User: The target is the IGFBP N-terminal domain of CCN family member 3 from Xenopus laevis.

Target sequence: QKCPSQCDQCPEEPPSCAPSVLLILDGCGCCPVCARQEGESCSHLNPCQEDKGLYCEFNADPRMETGTCMAL

Starting antibody Fv: VH: EVQLVESGAEVKKPGSSVKVSCKASGDTFSDYAYSWVRQAPGQGLEWMGGIIPIFGITNYAQKFQGRVTITADESTSTAYMELSSLRSEDTAVYYCARHPAAGKLISVRNYYLDVWGQGTTVTVSS VL: QSALTQPASVSGSLGQSVTISCTGSSSNISKYFADSWYQQHPGKAPNLMIYDTNRASGVSNRFSGSKSGNTASLTISGLQAEDEADYYCSSYVFGSRYVFGGGTKLTVL

Co-folded model of the target and the binder:
């Protein structure tokens, strides 16, 4: 578990997301992030935009902290 | 049906503490976050703080930092708010309310409190 | 100072329309406009009416939300006596915090 005990480390401003990219809460529900798009790196804290049918693929290695957003 | 049921009214003396409970039912407790909002007589709504139970993350409004403690007990689906060092201006109705949190895709433009408790009246008098 | 500014009161006649405004401040915590509106009758808990211009389940289509620039608006058409209540806008604030506007008392004439 990598979530903080309080959400006090967020940037002072939200990131600028491209048009069509959803501004969402990170995997801890703390800080705003741009949802990751197909082919981009993803993680628990930087989830893929699931309403576009994307999921975070970790190459079947449980030691990896990051994956790649893949289409179903 | 989704419900948030709060504990009963309290009468407190200045300098003491109060702990209000908020029992959730109807949905999986850990799918949601819970906030505490108070309203002094004749005044507006004031957000105090909240908790994301699955991670134990708490956030407090600056005004209440150091006096408020928010906790949750997942086994009983209950959130708690404790306010210490009570003063007469803490006389208010204390509401719990919920919003989606961890495990759900939440646009920050859709961040809202969809279910509210009935409110707990806390009276602080000398 | 509140991050969300609402008029203290508004009034309208039965059957007319009224619009309540909610304006974010110039600070960073107000970059996310009011995403939701709550109605509160005296002695009752608030009820969610609007979230990001969508009506909450069971809310009359007489209630609508809109946004322009830094201002969200709640419009109530066909005013009825039971619409007389306090109305609050609200928004997300960084760090999973939340803020309310000061509230608007609607009087139905």
């Amino acid at each position: 578990q990598k979530c903080p005990s309080q959400c006090d480390q967020c940037p002072e401003e939200p990131p600028s997301c491209a048009p069509s990219v959803l501004l969402i809460l990170d995997g801890c529900g703390c800080c705003p992030v741009c949802a990751r798009q197909e082919g981009e790196s993803c993680s628990h804290l930087n989830p893929c935009q699931e309403d576009k049918g994307l999921y975070c693929e970790f190459n079947a290695d449980p030691r990896m902290e990051t994956g790649t957003c893949m289409a179903l | 049906e989704v419900q948030l049921v709060e504990s009963g009214a309290e009468v407190k003396k200045p300098g003491s503490s109060v702990k209000v409970s908020c029992k959730a039912s109807g949905d999986t407790f850990s799918d949601y976050a819970y906030s505490w909002v108070r309203q002094a007589p004749g005044q507006g709504l004031e957000w105090m703080g909240g908790i994301i139970p699955i991670f134990g993350i708490t956030n407090y409004a600056q005004k209440f930092q150091g006096r408020v403690t928010i906790t949750a007990d997942e086994s009983t689906s209950t959130a708690y708010m404790e306010l210490s060092s009570l003063r007469s201006e803490d006389t208010a109705v204390y509401y719990c309310a919920r919003h989606p949190a961890a495990g759900k895709l939440i646009s920050v433009r859709n961040y809202y409190l969809d279910v509210w408790g009935q409110g707990t009246t806390v009276t602080v008098s000398s | 100072q509140s991050a969300l500014t609402q008029p203290a009161s508004v009034s309208g006649s039965l059957g007319q329309s009224v619009t309540i405004s909610c304006t974010g401040s110039s600070s960073n915590i107000s970059k996310y406009f009011a995403d939701s509106w709550y109605q509160q009758h005296p002695g009752k808990a608030p009820n969610l009416m609007i979230y990001d211009t969508n009506r909450a389940s069971g809310v009359s289509n007489r209630f609508s939300g809109s946004k322009s620039g830094n201002t969200a608006s709640l419009t109530i058409s066909g005013l009825q006596a039971e619409d007389e209540a306090d109305y609050y806008c609200s928004s997300y604030v960084f760090g999973s915090r939340y803020v309310f506007g000061g509230g608007t008392k609607l009087t139905v004439l």

Advisor: All structures and outcomes here come from a prediction model, and no binding has been measured.

User: With each chain numbered sequentially, what do heavy chain (HC) T58S and A102S do alongside light chain (LC) G95V?

Advisor: The design scores about level with the starting antibody, which remains the template. The mutations lie in CDR-H2, CDR-H3 and CDR-L3, respectively. Neither antibody is placed reliably on the target, so there are no contacts to compare.

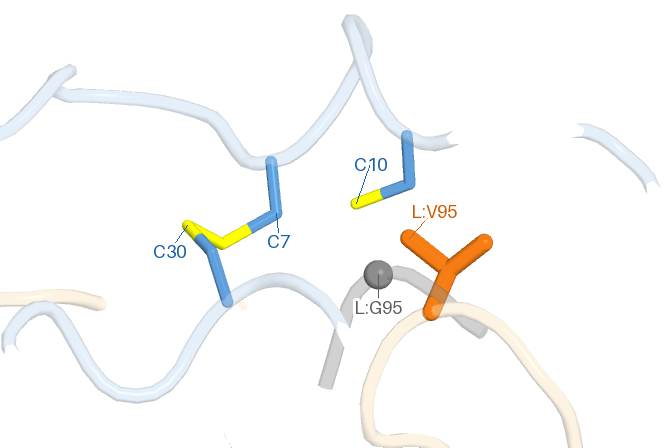
LC G95V, with the old side chain in gray, the new one in orange, and target Cys7, Cys10 and Cys30 in blue. The close-ups each come from a single predicted structure, whose polar contacts are dashed; the discussion ignores those that don't recur across predictions.

User: What about HC V108P with LC Y92L and F94S?

Advisor: Predicted binding is probably weaker, so the template stays. Proline removes a backbone hydrogen bond donor from CDR-H3, and CDR-L3 loses two aromatic rings, but without a dependable pose the cause is unclear.

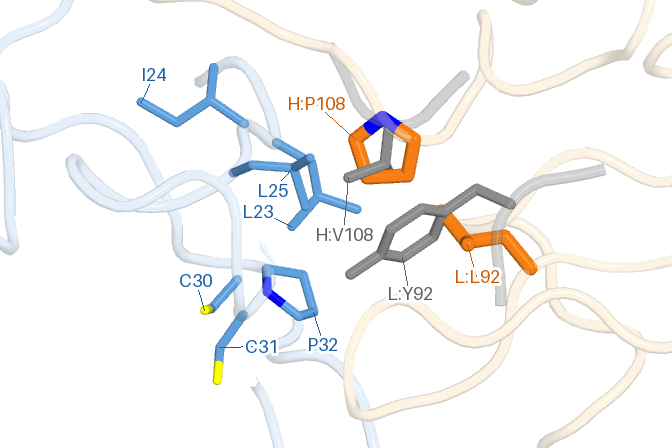
HC V108P and LC Y92L with target Leu23, Ile24, Leu25 and Pro32.

User: And HC F55I with LC N28Y?

Advisor: Predicted binding is essentially unchanged, and neither mutation is kept. CDR-H2 gives up a ring and CDR-L1 gains one, while the placement stays uncertain.

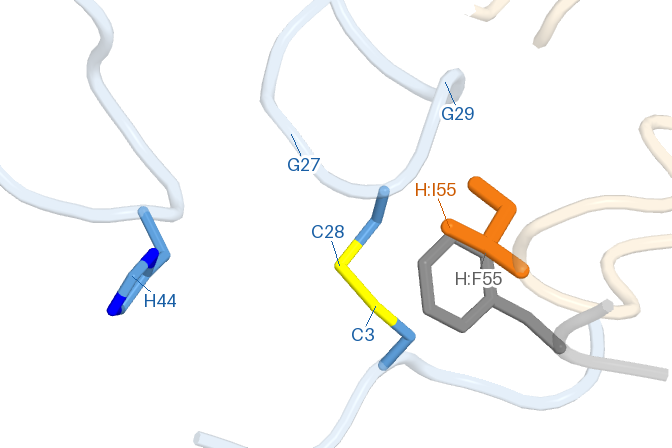
HC F55I with target Gly27, Cys28 and Gly29.

User: How does HC L105G fare with LC F94S and S96G?

Advisor: It roughly ties with the template by the score and is set aside. Shrinking these CDR-H3 and CDR-L3 side chains produces no clear binding mode.

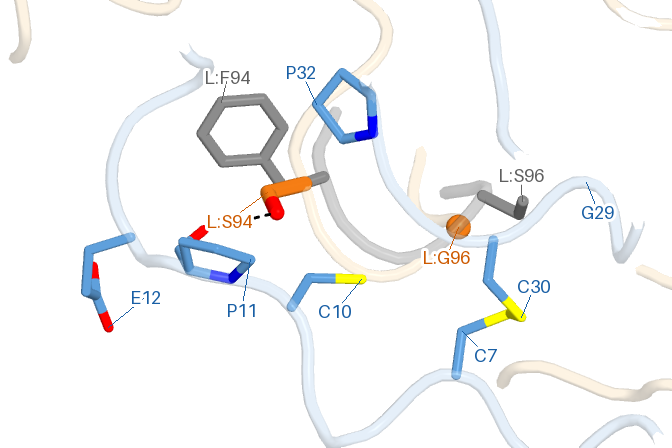
LC F94S and S96G with target Cys10, Pro11, Gly29 and Cys30.

User: What happens with HC I57F and T58H?

Advisor: This is probably a poorer predicted binder, so the template holds. Both mutations add bulk to CDR-H2, though there are no trustworthy contacts to show whether crowding matters.

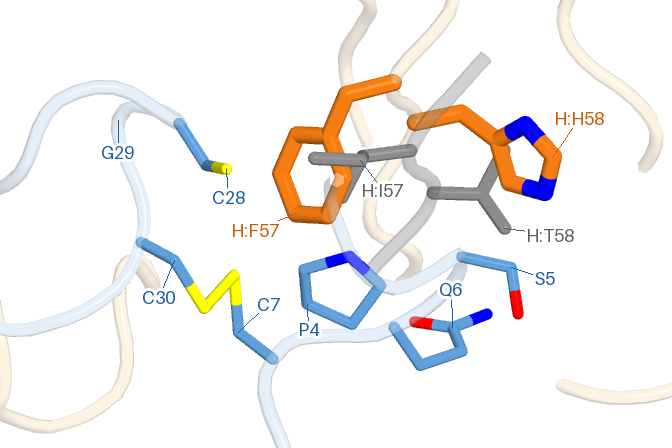
HC I57F and T58H with target Ser5, Gln6, Cys7 and Cys30.

User: What about HC V108K with LC N28R and S96T?

Advisor: The design probably scores below the template and is dropped. CDR-H3 and CDR-L1 gain positive charges and CDR-L3 a methyl group, but the pose is too uncertain to explain the result.

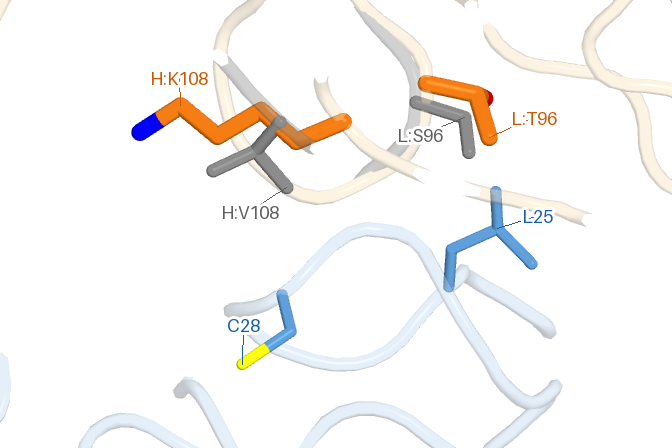
HC V108K and LC S96T with target Leu25 and Cys28, the template overlaid on the new pose.

User: And HC H99D with LC Y92L?

Advisor: It is probably inferior by the score, leaving the template unchanged. CDR-H3 gains an acid and CDR-L3 loses a phenol ring, again with no reliable interface to interpret.

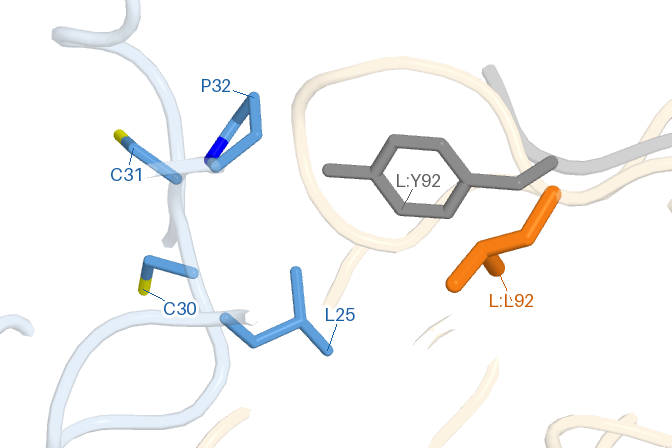
LC Y92L with target Leu25, Cys30 and Pro32.

User: What do LC T53S and F94S do?

Advisor: Predicted binding is far stronger, and this design becomes the template. The antibody now takes a defined pose. LC Ser53 in CDR-L2 makes no consistent contact, and LC Ser94 in CDR-L3 only grazes target Cys10, Pro11 and Pro32. Removing the phenyl ring may let the loop fit against the target. However, LC F94S brings no gain in the earlier combinations and LC T53S is never tested alone, so the credit goes to the pair.

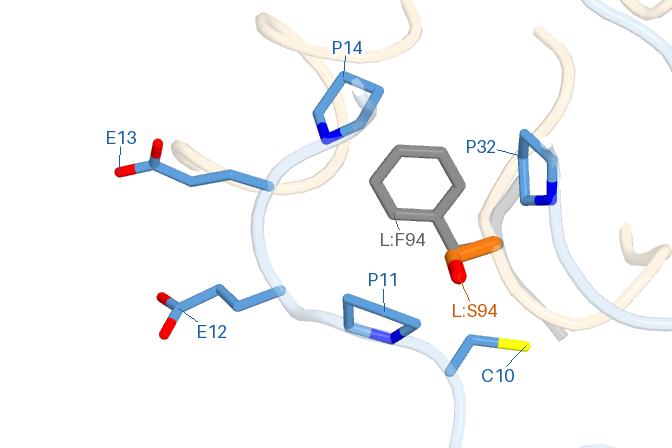
LC F94S with target Cys10, Pro11 and Pro32.

User: How about HC S107Y with LC Y32L and Y92M?

Advisor: This is a better predicted binder, and all three mutations enter the template. In CDR-H3, HC Ser107 only brushes target Leu23 and Ile24, whereas tyrosine rests against target Leu22, Ile24 and Asp51 and hydrogen bonds to the Asp51 backbone. LC Met92 in CDR-L3 keeps the contact with target Leu25 and adds Pro32, but gives up tyrosine's hydrogen bond to the target Cys30 backbone. In CDR-L1, LC Y32L loses the packing against target Pro14 and Pro32.

Elsewhere, HC Ile57 meets target Ser5, HC Leu105 meets target Pro47, and HC Gln65 hydrogen bonds to target Gln6, while LC Lys31 loses its salt bridge to target Glu13. The added packing plausibly outweighs the losses, though no mutation is isolated.

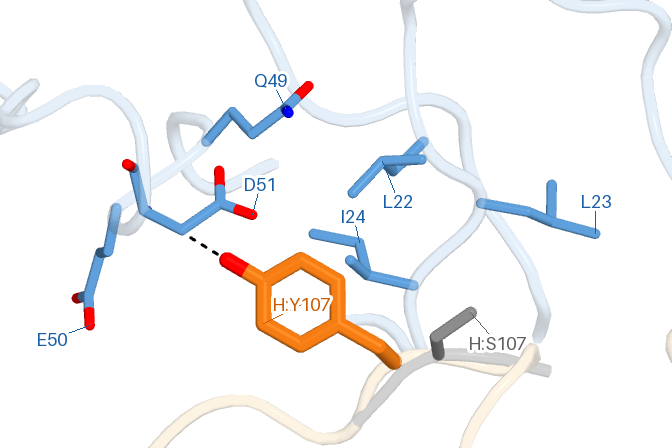
HC S107Y with target Leu22, Ile24 and Asp51.

User: What follows from HC Y107W and V108W?

Advisor: The design scores far below the template and is discarded. In the template, HC Val108 lies against target Leu23 and Ile24 and forms a backbone hydrogen bond with Leu23, beside the HC Tyr107 contacts. With the tryptophans, the defined pose disappears. Adjacent large rings may keep the two backbones from pairing.

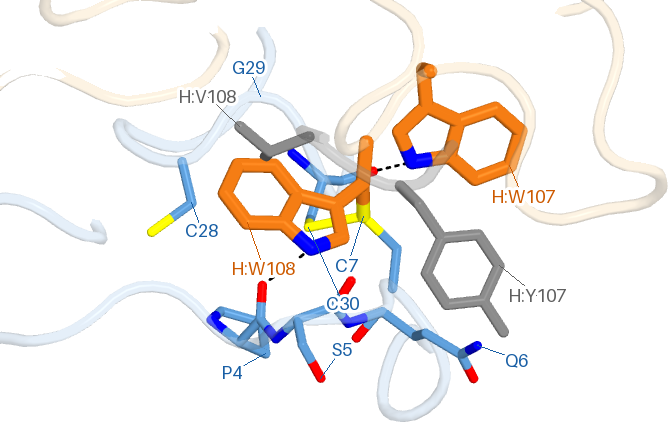
HC Y107W and V108W with target Ser5, Gln6, Cys7 and Cys28, the template overlaid on the new pose.

User: And HC F55Y with HC I106W?

Advisor: Predicted binding is much weaker, so neither is kept. HC Phe55 covers target Gly27, Cys28 and Gly29, where the glycines leave backbone accessible to a flat ring. HC Ile106 in CDR-H3 holds target Leu25 through packing and backbone hydrogen bonding. The mutant has no reliable placement, perhaps because the hydroxyl is hard to bury or the tryptophan is too large.

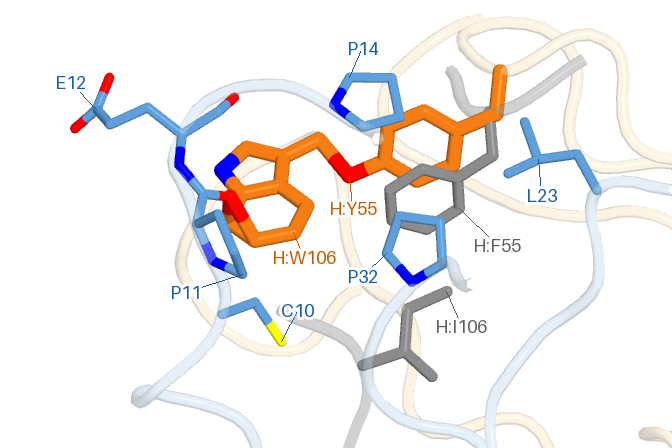
HC F55Y and I106W with target Pro11, Pro14, Leu23 and Pro32, the template overlaid on the new pose.

User: What about HC N59I with LC K31G?

Advisor: It is far inferior by the score, and the template stands. HC Asn59 in CDR-H2 sits against target Cys7 and hydrogen bonds to its backbone, which an isoleucine side chain cannot do. LC Lys31 only skims target Glu13, but glycine could loosen CDR-L1. Either might explain why the pose becomes uncertain.

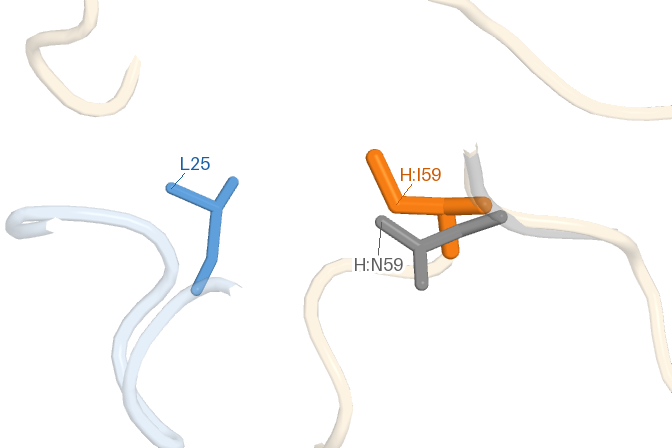
HC N59I with target Leu25, the template overlaid on the new pose.

User: How do HC F55Y and Y107S fare with LC K31S?

Advisor: They give a much poorer predicted binder and are not retained. No dependable pose remains. Serine removes the HC Tyr107 ring from target Leu22, Ile24 and Asp51, although an earlier template docks with HC Ser107. LC Lys31 has little contact to lose. HC F55Y now appears in two large losses, which casts suspicion on the hydroxyl without isolating it.

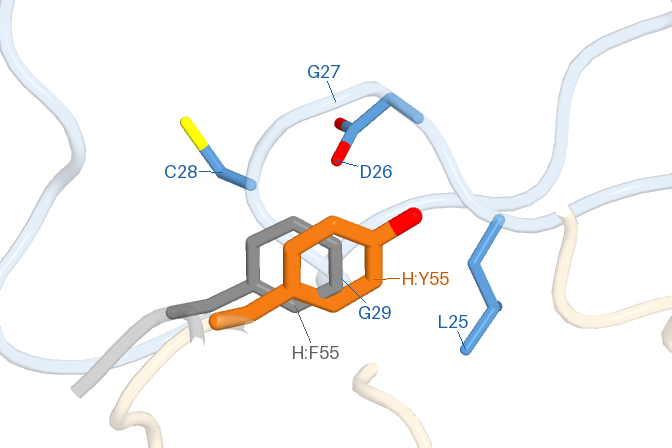
HC F55Y with target Gly27, Cys28 and Gly29.

User: And HC Y107N with LC S30N?

Advisor: This design scores above the template and replaces it. The mutated residues' own contacts do not explain why. HC Asn107 trades tyrosine's packing and hydrogen bond for light contact with target Leu22, Leu23 and Ile24. In CDR-L1, LC Ser30 has a backbone hydrogen bond to target Glu13, whereas asparagine makes no lasting contact.

Their neighbors may benefit instead: HC Leu105 gains target Asp51, HC Val108 gains target Leu25, and LC Lys31 recovers its salt bridge to target Glu13. Against that, HC Leu105 leaves target Pro47 and Glu50, and HC Arg109 leaves target Leu22.

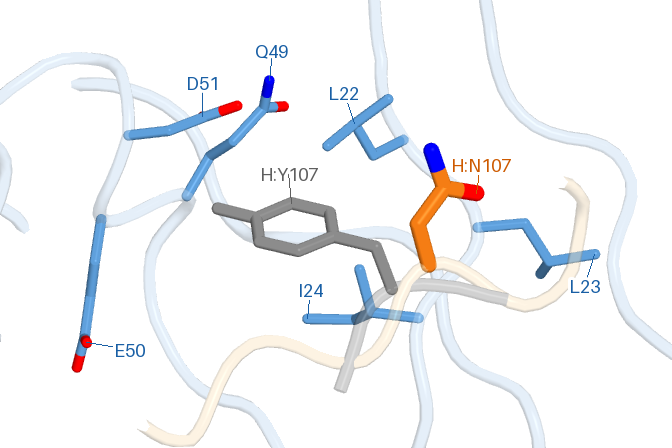
HC Y107N with target Leu22, Leu23, Ile24 and Asp51.

User: Which design is best overall?

Advisor: The one carrying HC S107N and LC S30N, Y32L, T53S, Y92M and F94S. It scores far above the start, and its interface is predicted with moderate confidence.

Final sequence: VH: EVQLVESGAEVKKPGSSVKVSCKASGDTFSDYAYSWVRQAPGQGLEWMGGIIPIFGITNYAQKFQGRVTITADESTSTAYMELSSLRSEDTAVYYCARHPAAGKLINVRNYYLDVWGQGTTVTVSS VL: QSALTQPASVSGSLGQSVTISCTGSSSNINKLFADSWYQQHPGKAPNLMIYDSNRASGVSNRFSGSKSGNTASLTISGLQAEDEADYYCSSMVSGSRYVFGGGTKLTVL

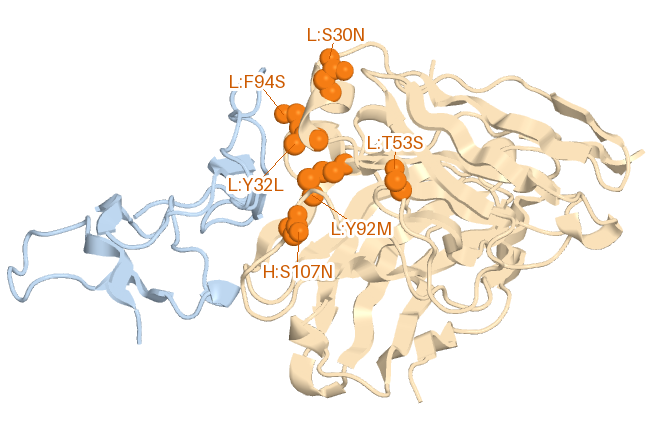
The whole final complex, with the target pale blue, the binder pale orange and side chains that differ from the start as orange spheres.

User: What does this target want from a binder?

Advisor: The predictions favor backbone pairing with the target's hydrophobic Leu23 to Leu25 strand, through medium-sized nonpolar residues at HC Ile106 and Val108, with further packing from HC Leu105 and LC Met92. They also favor nonpolar cover on the loops: HC Phe55 over target Gly27 to Gly29, and HC Ile57 against target Ser5 to Cys7 and Cys30. In the final design, LC Leu32 also reaches target Pro14 and Pro32.

Polar groups complete the modelled interface. HC Asn59 and LC Arg97 hydrogen bond to the target backbone at Cys7, LC Ser96 does so at Gly29 and Cys30, and framework HC Tyr60 and Gln65 engage target Gln6. Positive LC Lys31 and Arg97 pair with target Glu13 and Asp8, respectively.

Serine appears to suit LC 94, at least alongside LC Ser53, and HC 107 needs no ring. Although the evidence comes from combined mutations, the predictions favor avoiding tryptophan at HC 106 to 108, tyrosine at HC 55, and the loss of HC Asn59 or LC Lys31.